# Minibinder design against a type I restriction-modification endonuclease

The target is a type I restriction-modification system endonuclease from Actinomycetes, possibly a single domain of it.

Target sequence: MREVTKHNIVRHESFAERLDDLMRRYMLQQLTSAQVIAELAAMAAEISAEARRGEHFDPPLSHAELAFYDAVAHRNMAELIAGGDDTLARIARALVKDIRENLSVDWLSREPVRAKLRSRIRRVLAKFDYPPEEERKAVDLVLKQMETFAQEWAPKAK

Starting binder sequence: SAEERRLERNRRREDREVEDFRRALARVEAVAEEGSGGVSREETLAAIRSLLAAFVRLAEEVAATNPRIDVERLRRSAEPIMAV

The two are predicted to dock like this:
Amino acid sequence: MREVTKHNIVRHESFAERLDDLMRRYMLQQLTSAQVIAELAAMAAEISAEARRGEHFDPPLSHAELAFYDAVAHRNMAELIAGGDDTLARIARALVKDIRENLSVDWLSREPVRAKLRSRIRRVLAKFDYPPEEERKAVDLVLKQMETFAQEWAPKAK
Amino acid sequence: SAEERRLERNRRREDREVEDFRRALARVEAVAEEGSGGVSREETLAAIRSLLAAFVRLAEEVAATNPRIDVERLRRSAEPIMAV
Repeated sequence: MREVTKHNIVRHESFAERLDDLMRRYMLQQLTSAQVIAELAAMAAEISAEARRGEHFDPPLSHAELAFYDAVAHRNMAELIAGGDDTLARIARALVKDIRENLSVDWLSREPVRAKLRSRIRRVLAKFDYPPEEERKAVDLVLKQMETFAQEWAPKAK
Repeated sequence: SAEERRLERNRRREDREVEDFRRALARVEAVAEEGSGGVSREETLAAIRSLLAAFVRLAEEVAATNPRIDVERLRRSAEPIMAV
């Protein structure tokens, strides 16, 4: 069995935890200045690579699409869904498009709007034959991504 | 489109912060080369502070679109070195 979830957990170890450890060891004189510099350079490269992960897709995923891709690709979904990562990317693109075309003001605070948004997300997932037993978690993760990037989803001034 | 313009602005800001980090890195490397006998611990620490500041700014730009990066926690992690 592939360890995509385990690999993602390792990739999801926070940069903040790594920086905490690095700074602590430097303050305790357990690292030389050269070691700190090398690790910061490696971390910068890794942060830049995280921002560019969408470039591996054709067409490339935008930042919003990549966030939704991460939400729907949970639990090794590339192995469970027909078409694999290509289908997951198509779902992410469809979600961004549908939400941008249909999102109303105050979506963050108004429960009837949020309920309708959940329904829309479920419909997009169903269109691509997303496994029903994983659907609830995917919907929750998509909403969590939207809350995290709420400024990206604010309707434009009229 | 407005989305395309926003993506372009984000990309440009990220590129600027990558370049700023590279400049800070080059300065730290130059300080290390020059100062085998003449660079003080104070100069070395100042250079590391500049590099760390550039790192945090880069992380801030990426975090605008990436929830894996907790900017507030990164800032707190950097504080002990920045305060000294």

All structures and effects described here come from computation, and none is measured experimentally.

1. The first variant makes R73E and L74K in helix 3 of the binder, and predicted binding is much weaker than for the starting design. Binder R73 originally forms salt bridges with target E17 and D20, while L74 rests against target F15, A16 and L19. The variant cannot be placed reliably on the target. An acid facing acids and a charge in a nonpolar patch are both plausible causes.

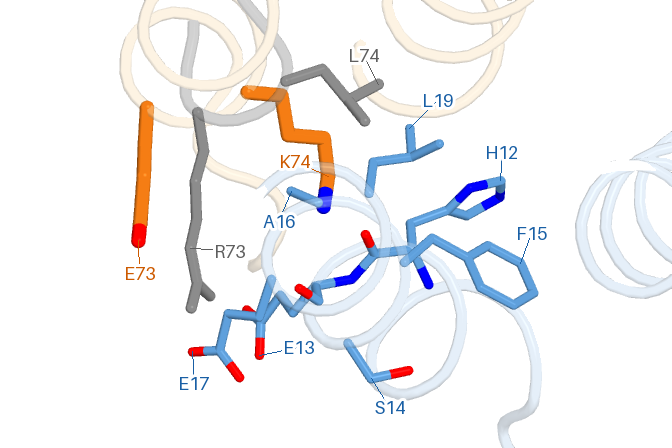
Binder changes L74K and R73E near target F15, A16, E17 and L19, with old side chains in gray, new ones in orange and target residues in blue. Throughout, dashed lines are the polar contacts of just the one model drawn; the description keeps to bonds found in a majority of the models.

2. Combining L51F and F55M in helix 2 with I69Y in the following loop gives far lower predicted affinity. In the starting design, binder L51 meets target I37 and L40, F55 sits among target L19, L40, M43, A44 and I47, and I69 touches target F15 and I47. No dependable binding mode emerges, which suggests that this hydrophobic surface is sensitive to side-chain shape.

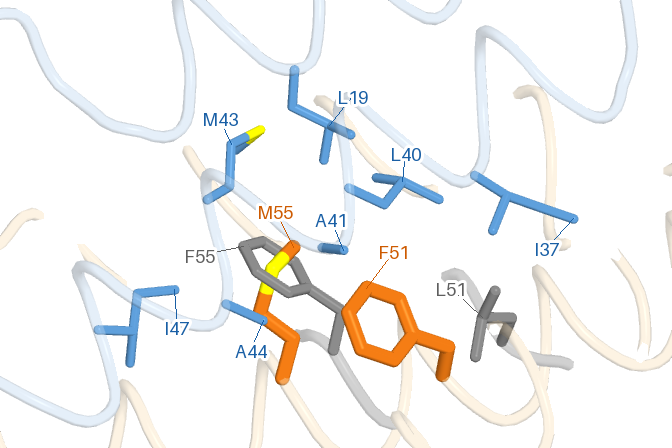
Binder changes F55M and L51F beside target L19, I37, L40, M43 and I47.

3. With L51Y alone, predicted binding is much weaker. The binder's leucine lies against target I37 and L40, whereas the tyrosine variant has no trustworthy docked position. The site may lack room for an aromatic ring, which would also fit variant 2, and burying a hydroxyl could add to the cost.

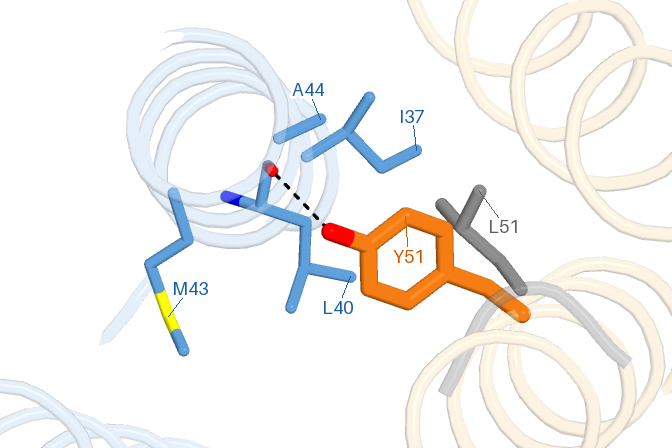
Binder change L51Y with target I37, L40, M43 and A44.

4. E3L in helix 1, together with F55Y, lowers predicted affinity sharply. The first change removes the acid that pairs with target R100, and the second adds a hydroxyl to a ring surrounded by nonpolar target residues such as L40, M43 and I47. Either could be responsible, and the modelled complex is too uncertain to show new contacts.

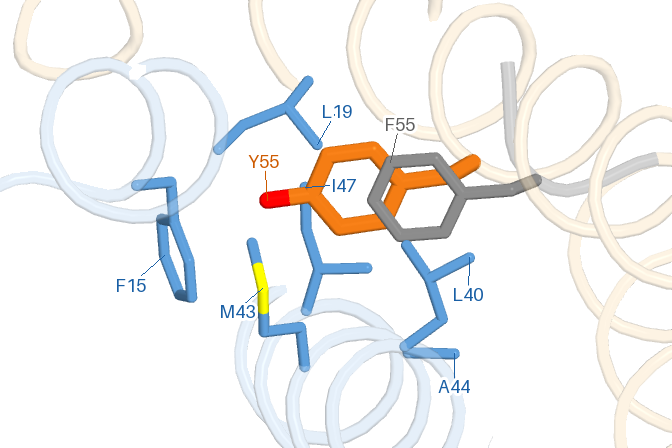
Binder change F55Y among target F15, L19, L40, M43, A44 and I47.

5. This variant carries I48V and I69M, and its predicted binding is far weaker. Binder I48 in helix 2 normally contacts target Y26 and S33, and I69 contacts target F15 and I47. Both replacements stay hydrophobic, yet the binder's placement becomes unreliable. Valine's shorter reach or methionine's flexibility may loosen the fit.

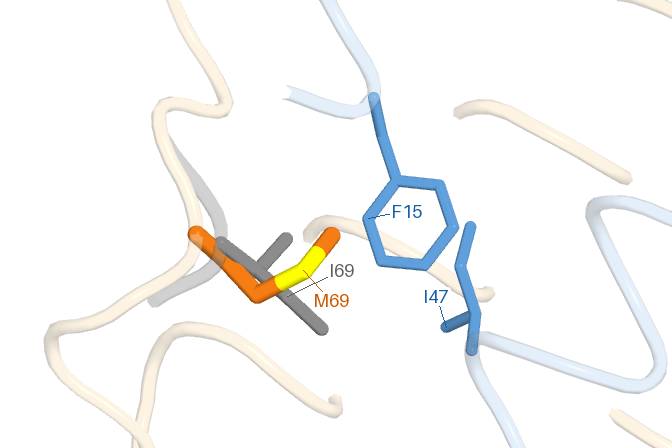
Binder change I69M next to target F15 and I47.

6. D15W in helix 1 joins N66Y and P67H in the loop, and predicted affinity is much lower. Beforehand, binder D15 pairs with target R52, N66 grazes target E50 and F149, and P67 leans on target Q145 and F149. The variant yields no credible complex. The missing charge, the added bulk or the loss of proline's rigidity could each contribute.

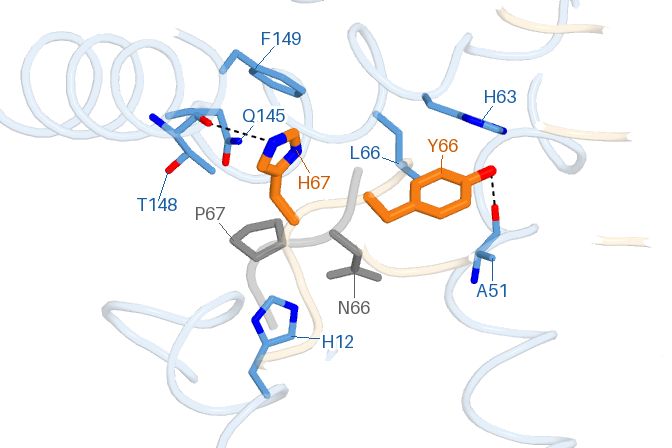
Binder changes N66Y and P67H near target A51, H63, Q145 and F149.

7. I81F, near the end of helix 3, makes predicted binding stronger. The binder's isoleucine touches target M23, Y26 and M27, and the phenylalanine keeps M23 and M27. An aromatic face may suit these flexible methionines, although the contacts alone do not explain the gain. This variant becomes the running best.

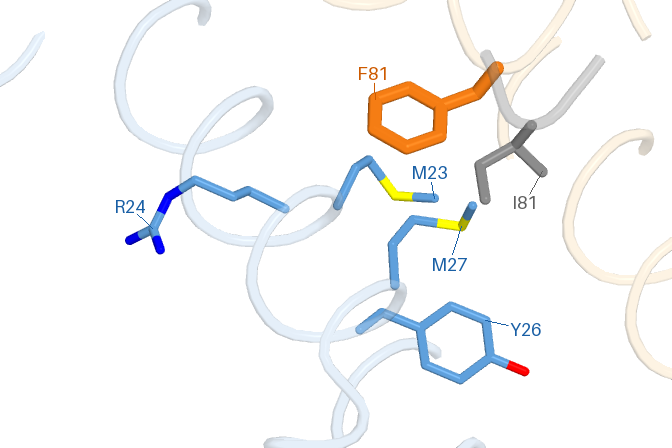
Binder change I81F with target M23, R24, Y26 and M27.

8. Adding V18L in helix 1 to the running best leaves predicted affinity about the same. Valine and leucine both only brush target S48, so the extra carbon seems to find little to engage. The change is not kept.

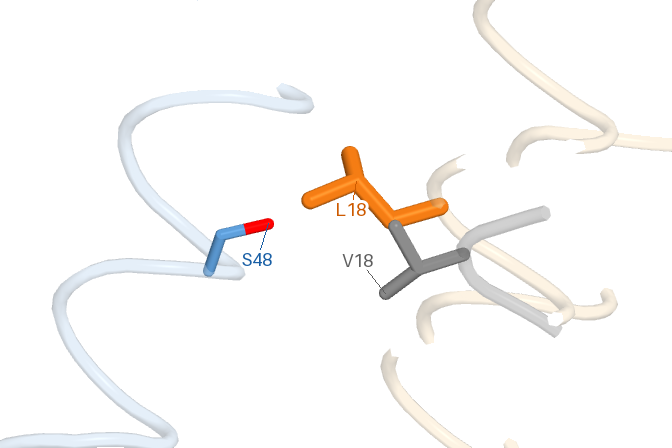
Binder change V18L opposite target S48.

9. With R11E, R68E and R73L, predicted binding is far weaker than for the running best. Each of these binder arginines pairs with acid on the target: R11 with E55, R68 with E50 and D70, and R73 with E17. Without them, no reliable arrangement is found. Binder R11 and R68 also lie near target R52 and R53, respectively, but any relief of that repulsion is apparently outweighed by the lost salt bridges.

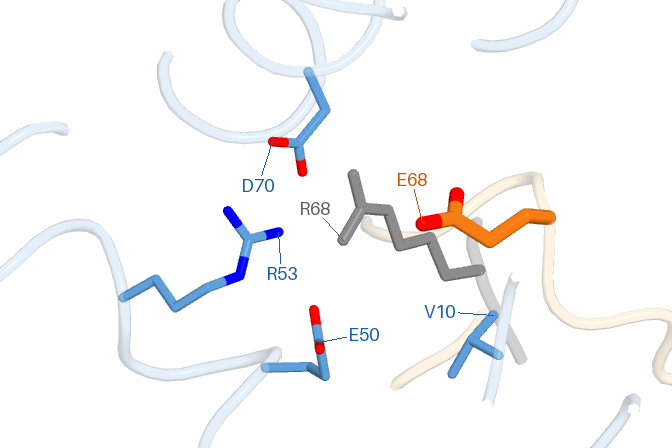
Binder change R68E near target V10, E50, R53 and D70.

10. E3Q, D15T and F55Y together give much lower predicted affinity. Neutral residues replace the binder's salt-bridge partners for target R100 and R52, and tyrosine again replaces the ring lying on target L40, M43, A44 and I47. The new contacts cannot be read with confidence. F55Y is shared with variant 4 and is therefore a suspect, but both variants also remove the charge at binder position 3.

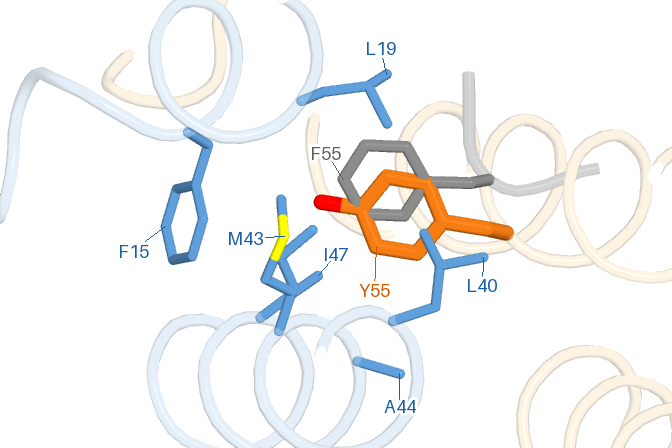
Binder change F55Y shown with target L19, L40, M43, A44 and I47.

11. F21W in helix 1 is paired with T65F in the loop, and predicted affinity is higher. Binder W21 keeps the contacts with target A41 and A44 and adds L40. Where binder T65 touches only target H63, F65 also reaches target A64, E152 and W153, and makes a backbone hydrogen bond to target Q145. The larger rings probably bury more surface, though this variant cannot separate their effects. Binder R11 loses its salt bridge to target E55. Both changes enter the running best.

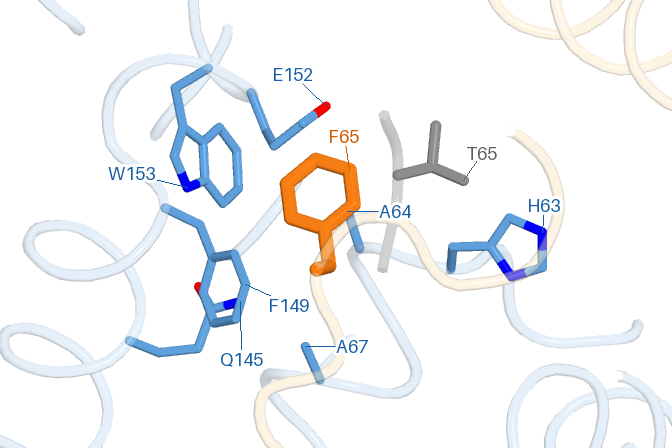
Binder change T65F near target H63, A64, Q145, E152 and W153, with the old binder overlaid on the new pose.

12. The reversal W21F comes with L45M and I48L in helix 2, and predicted binding is stronger. Binder position 21 lets go of target L40, M45 stays on target Y26, and L48 keeps target Y26 while trading S33 for I37. That more hydrophobic partner may help, but binder E3 also gains contacts with target S62 and E65, so the source of the gain is unclear. All three changes are carried forward, and the tryptophan appears dispensable.

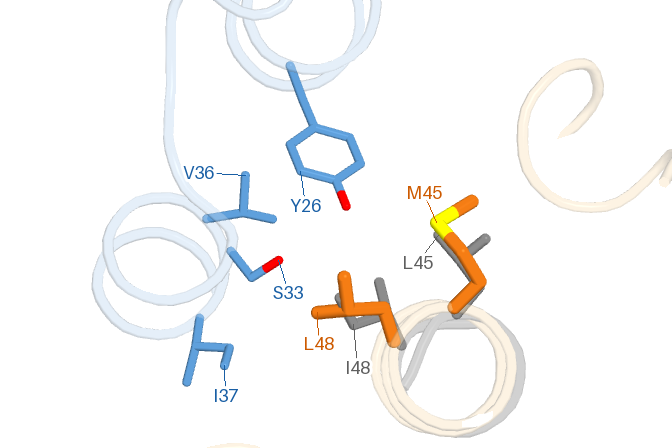
Binder changes I48L and L45M beside target Y26, S33, V36 and I37.

13. F65T on its own makes predicted affinity far lower. The threonine hydrogen-bonds to target H63, but gives up the ring's contacts with target A64, E152 and W153 and the backbone bond to Q145. New polar contacts, from binder N66 to target E50 and from binder R68 to target D70, do not compensate. This isolates binder F65 as important, probably because of the surface it covers, and it stays in the running best.

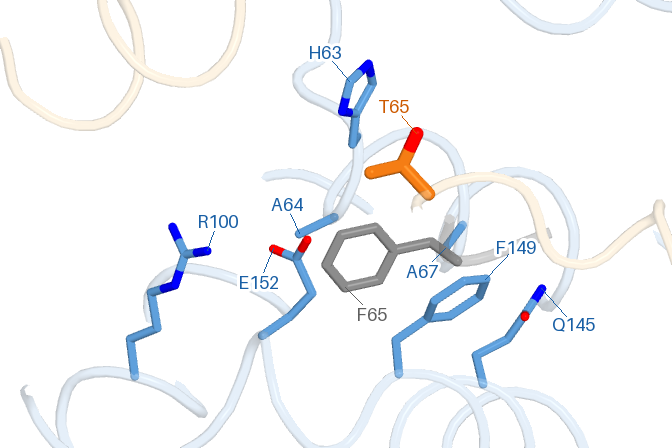
Binder change F65T with target H63, A64, Q145, F149 and E152.

14. When N10L, F65T and S77R are made together, predicted binding is much weaker. Binder N10 rests on target H63, but L10 finds no lasting partner, and T65 only skims that histidine. In helix 3, binder R77 touches target A16 and D20, without the serine's contact with L19 or its hydrogen bond to D20. F65T could account for the drop by itself, so the other changes are hard to judge.

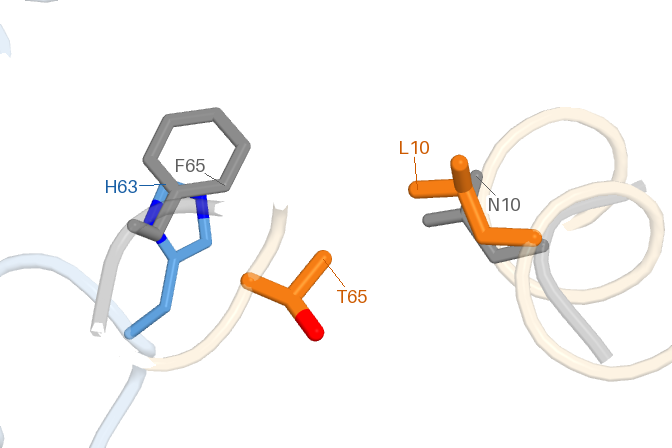
Binder changes F65T and N10L around target H63, with the old binder overlaid on the new pose.

15. The single change L74T gives much lower predicted affinity. The binder's leucine nestles against target F15, A16 and L19, whereas threonine hardly reaches A16 and L19. The backbone bond between binder F65 and target Q145 also disappears. A short polar side chain probably leaves the hydrophobic patch underfilled, and a need for nonpolar bulk here would fit L74K in variant 1 too.

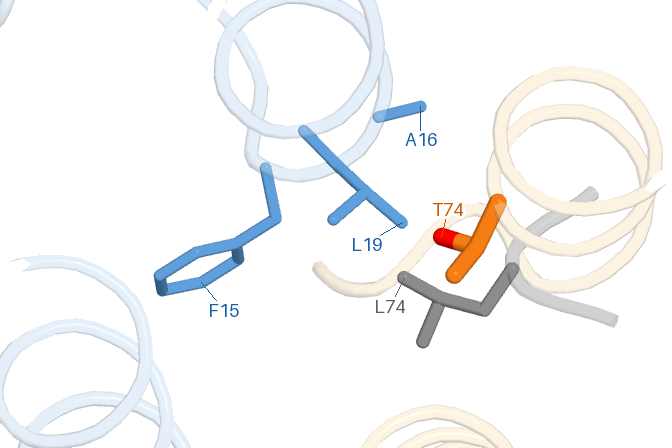
Binder change L74T facing target F15, A16 and L19.

16. After N10T in helix 1, predicted binding is essentially unchanged. Threonine makes only glancing contact with target H63, on which the asparagine rests, and binder L52 loses touch with target M23. These contacts seem to matter little, and the running best keeps N10.

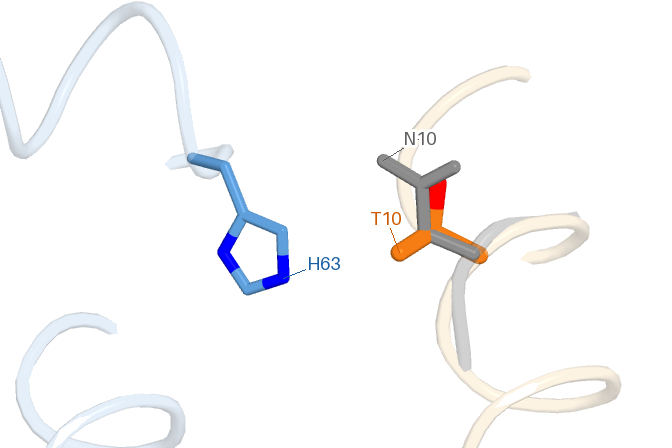
Binder change N10T next to target H63.

The best design overall is variant 12, which differs from the start by L45M, I48L, T65F and I81F. Its predicted binding is far stronger than that of the starting design, and its interface is modelled with confidence.

Final binder sequence: SAEERRLERNRRREDREVEDFRRALARVEAVAEEGSGGVSREETMAALRSLLAAFVRLAEEVAAFNPRIDVERLRRSAEPFMAV

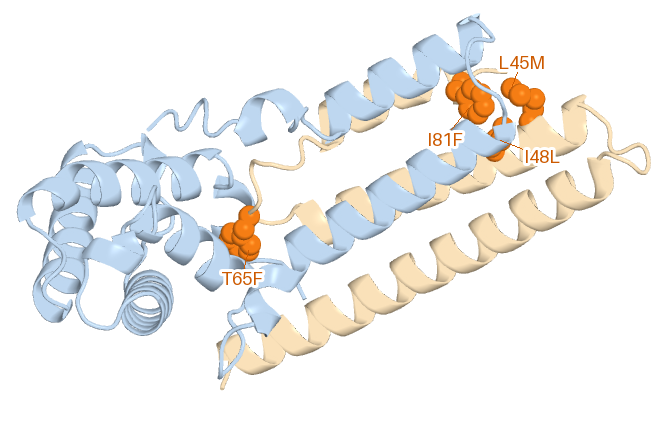
The whole final complex, with the target in pale blue, the binder in pale orange and side chains that differ from the start as orange spheres.

Against this target, the predictions favor closely fitting hydrophobic side chains over the helical face formed by target F15, L19, M23, Y26, I37, L40, M43 and I47. On the binder, single changes support leucine at 51 and 74 and phenylalanine at 81. They also support phenylalanine at loop position 65, which reaches a neighboring patch around target H63 and W153. Binder F21, M45, L48, F55 and I69 complete the nonpolar surface, although the evidence for them comes only from combined changes.

Around this core, the predictions favor keeping complementary charges: binder E3 and D15 facing target R100 and R52, binder R11 and R68 facing target E55 and E50, and binder R73 facing target E17 and D20. These too are tested only in combination. Binder positions 10 and 18 tolerate the modest substitutions tried. The changes to avoid, going by predicted affinity, are tyrosine at 51, threonine at 65 and a polar residue at 74, and, less certainly, tyrosine at 55 and removal of the salt bridges.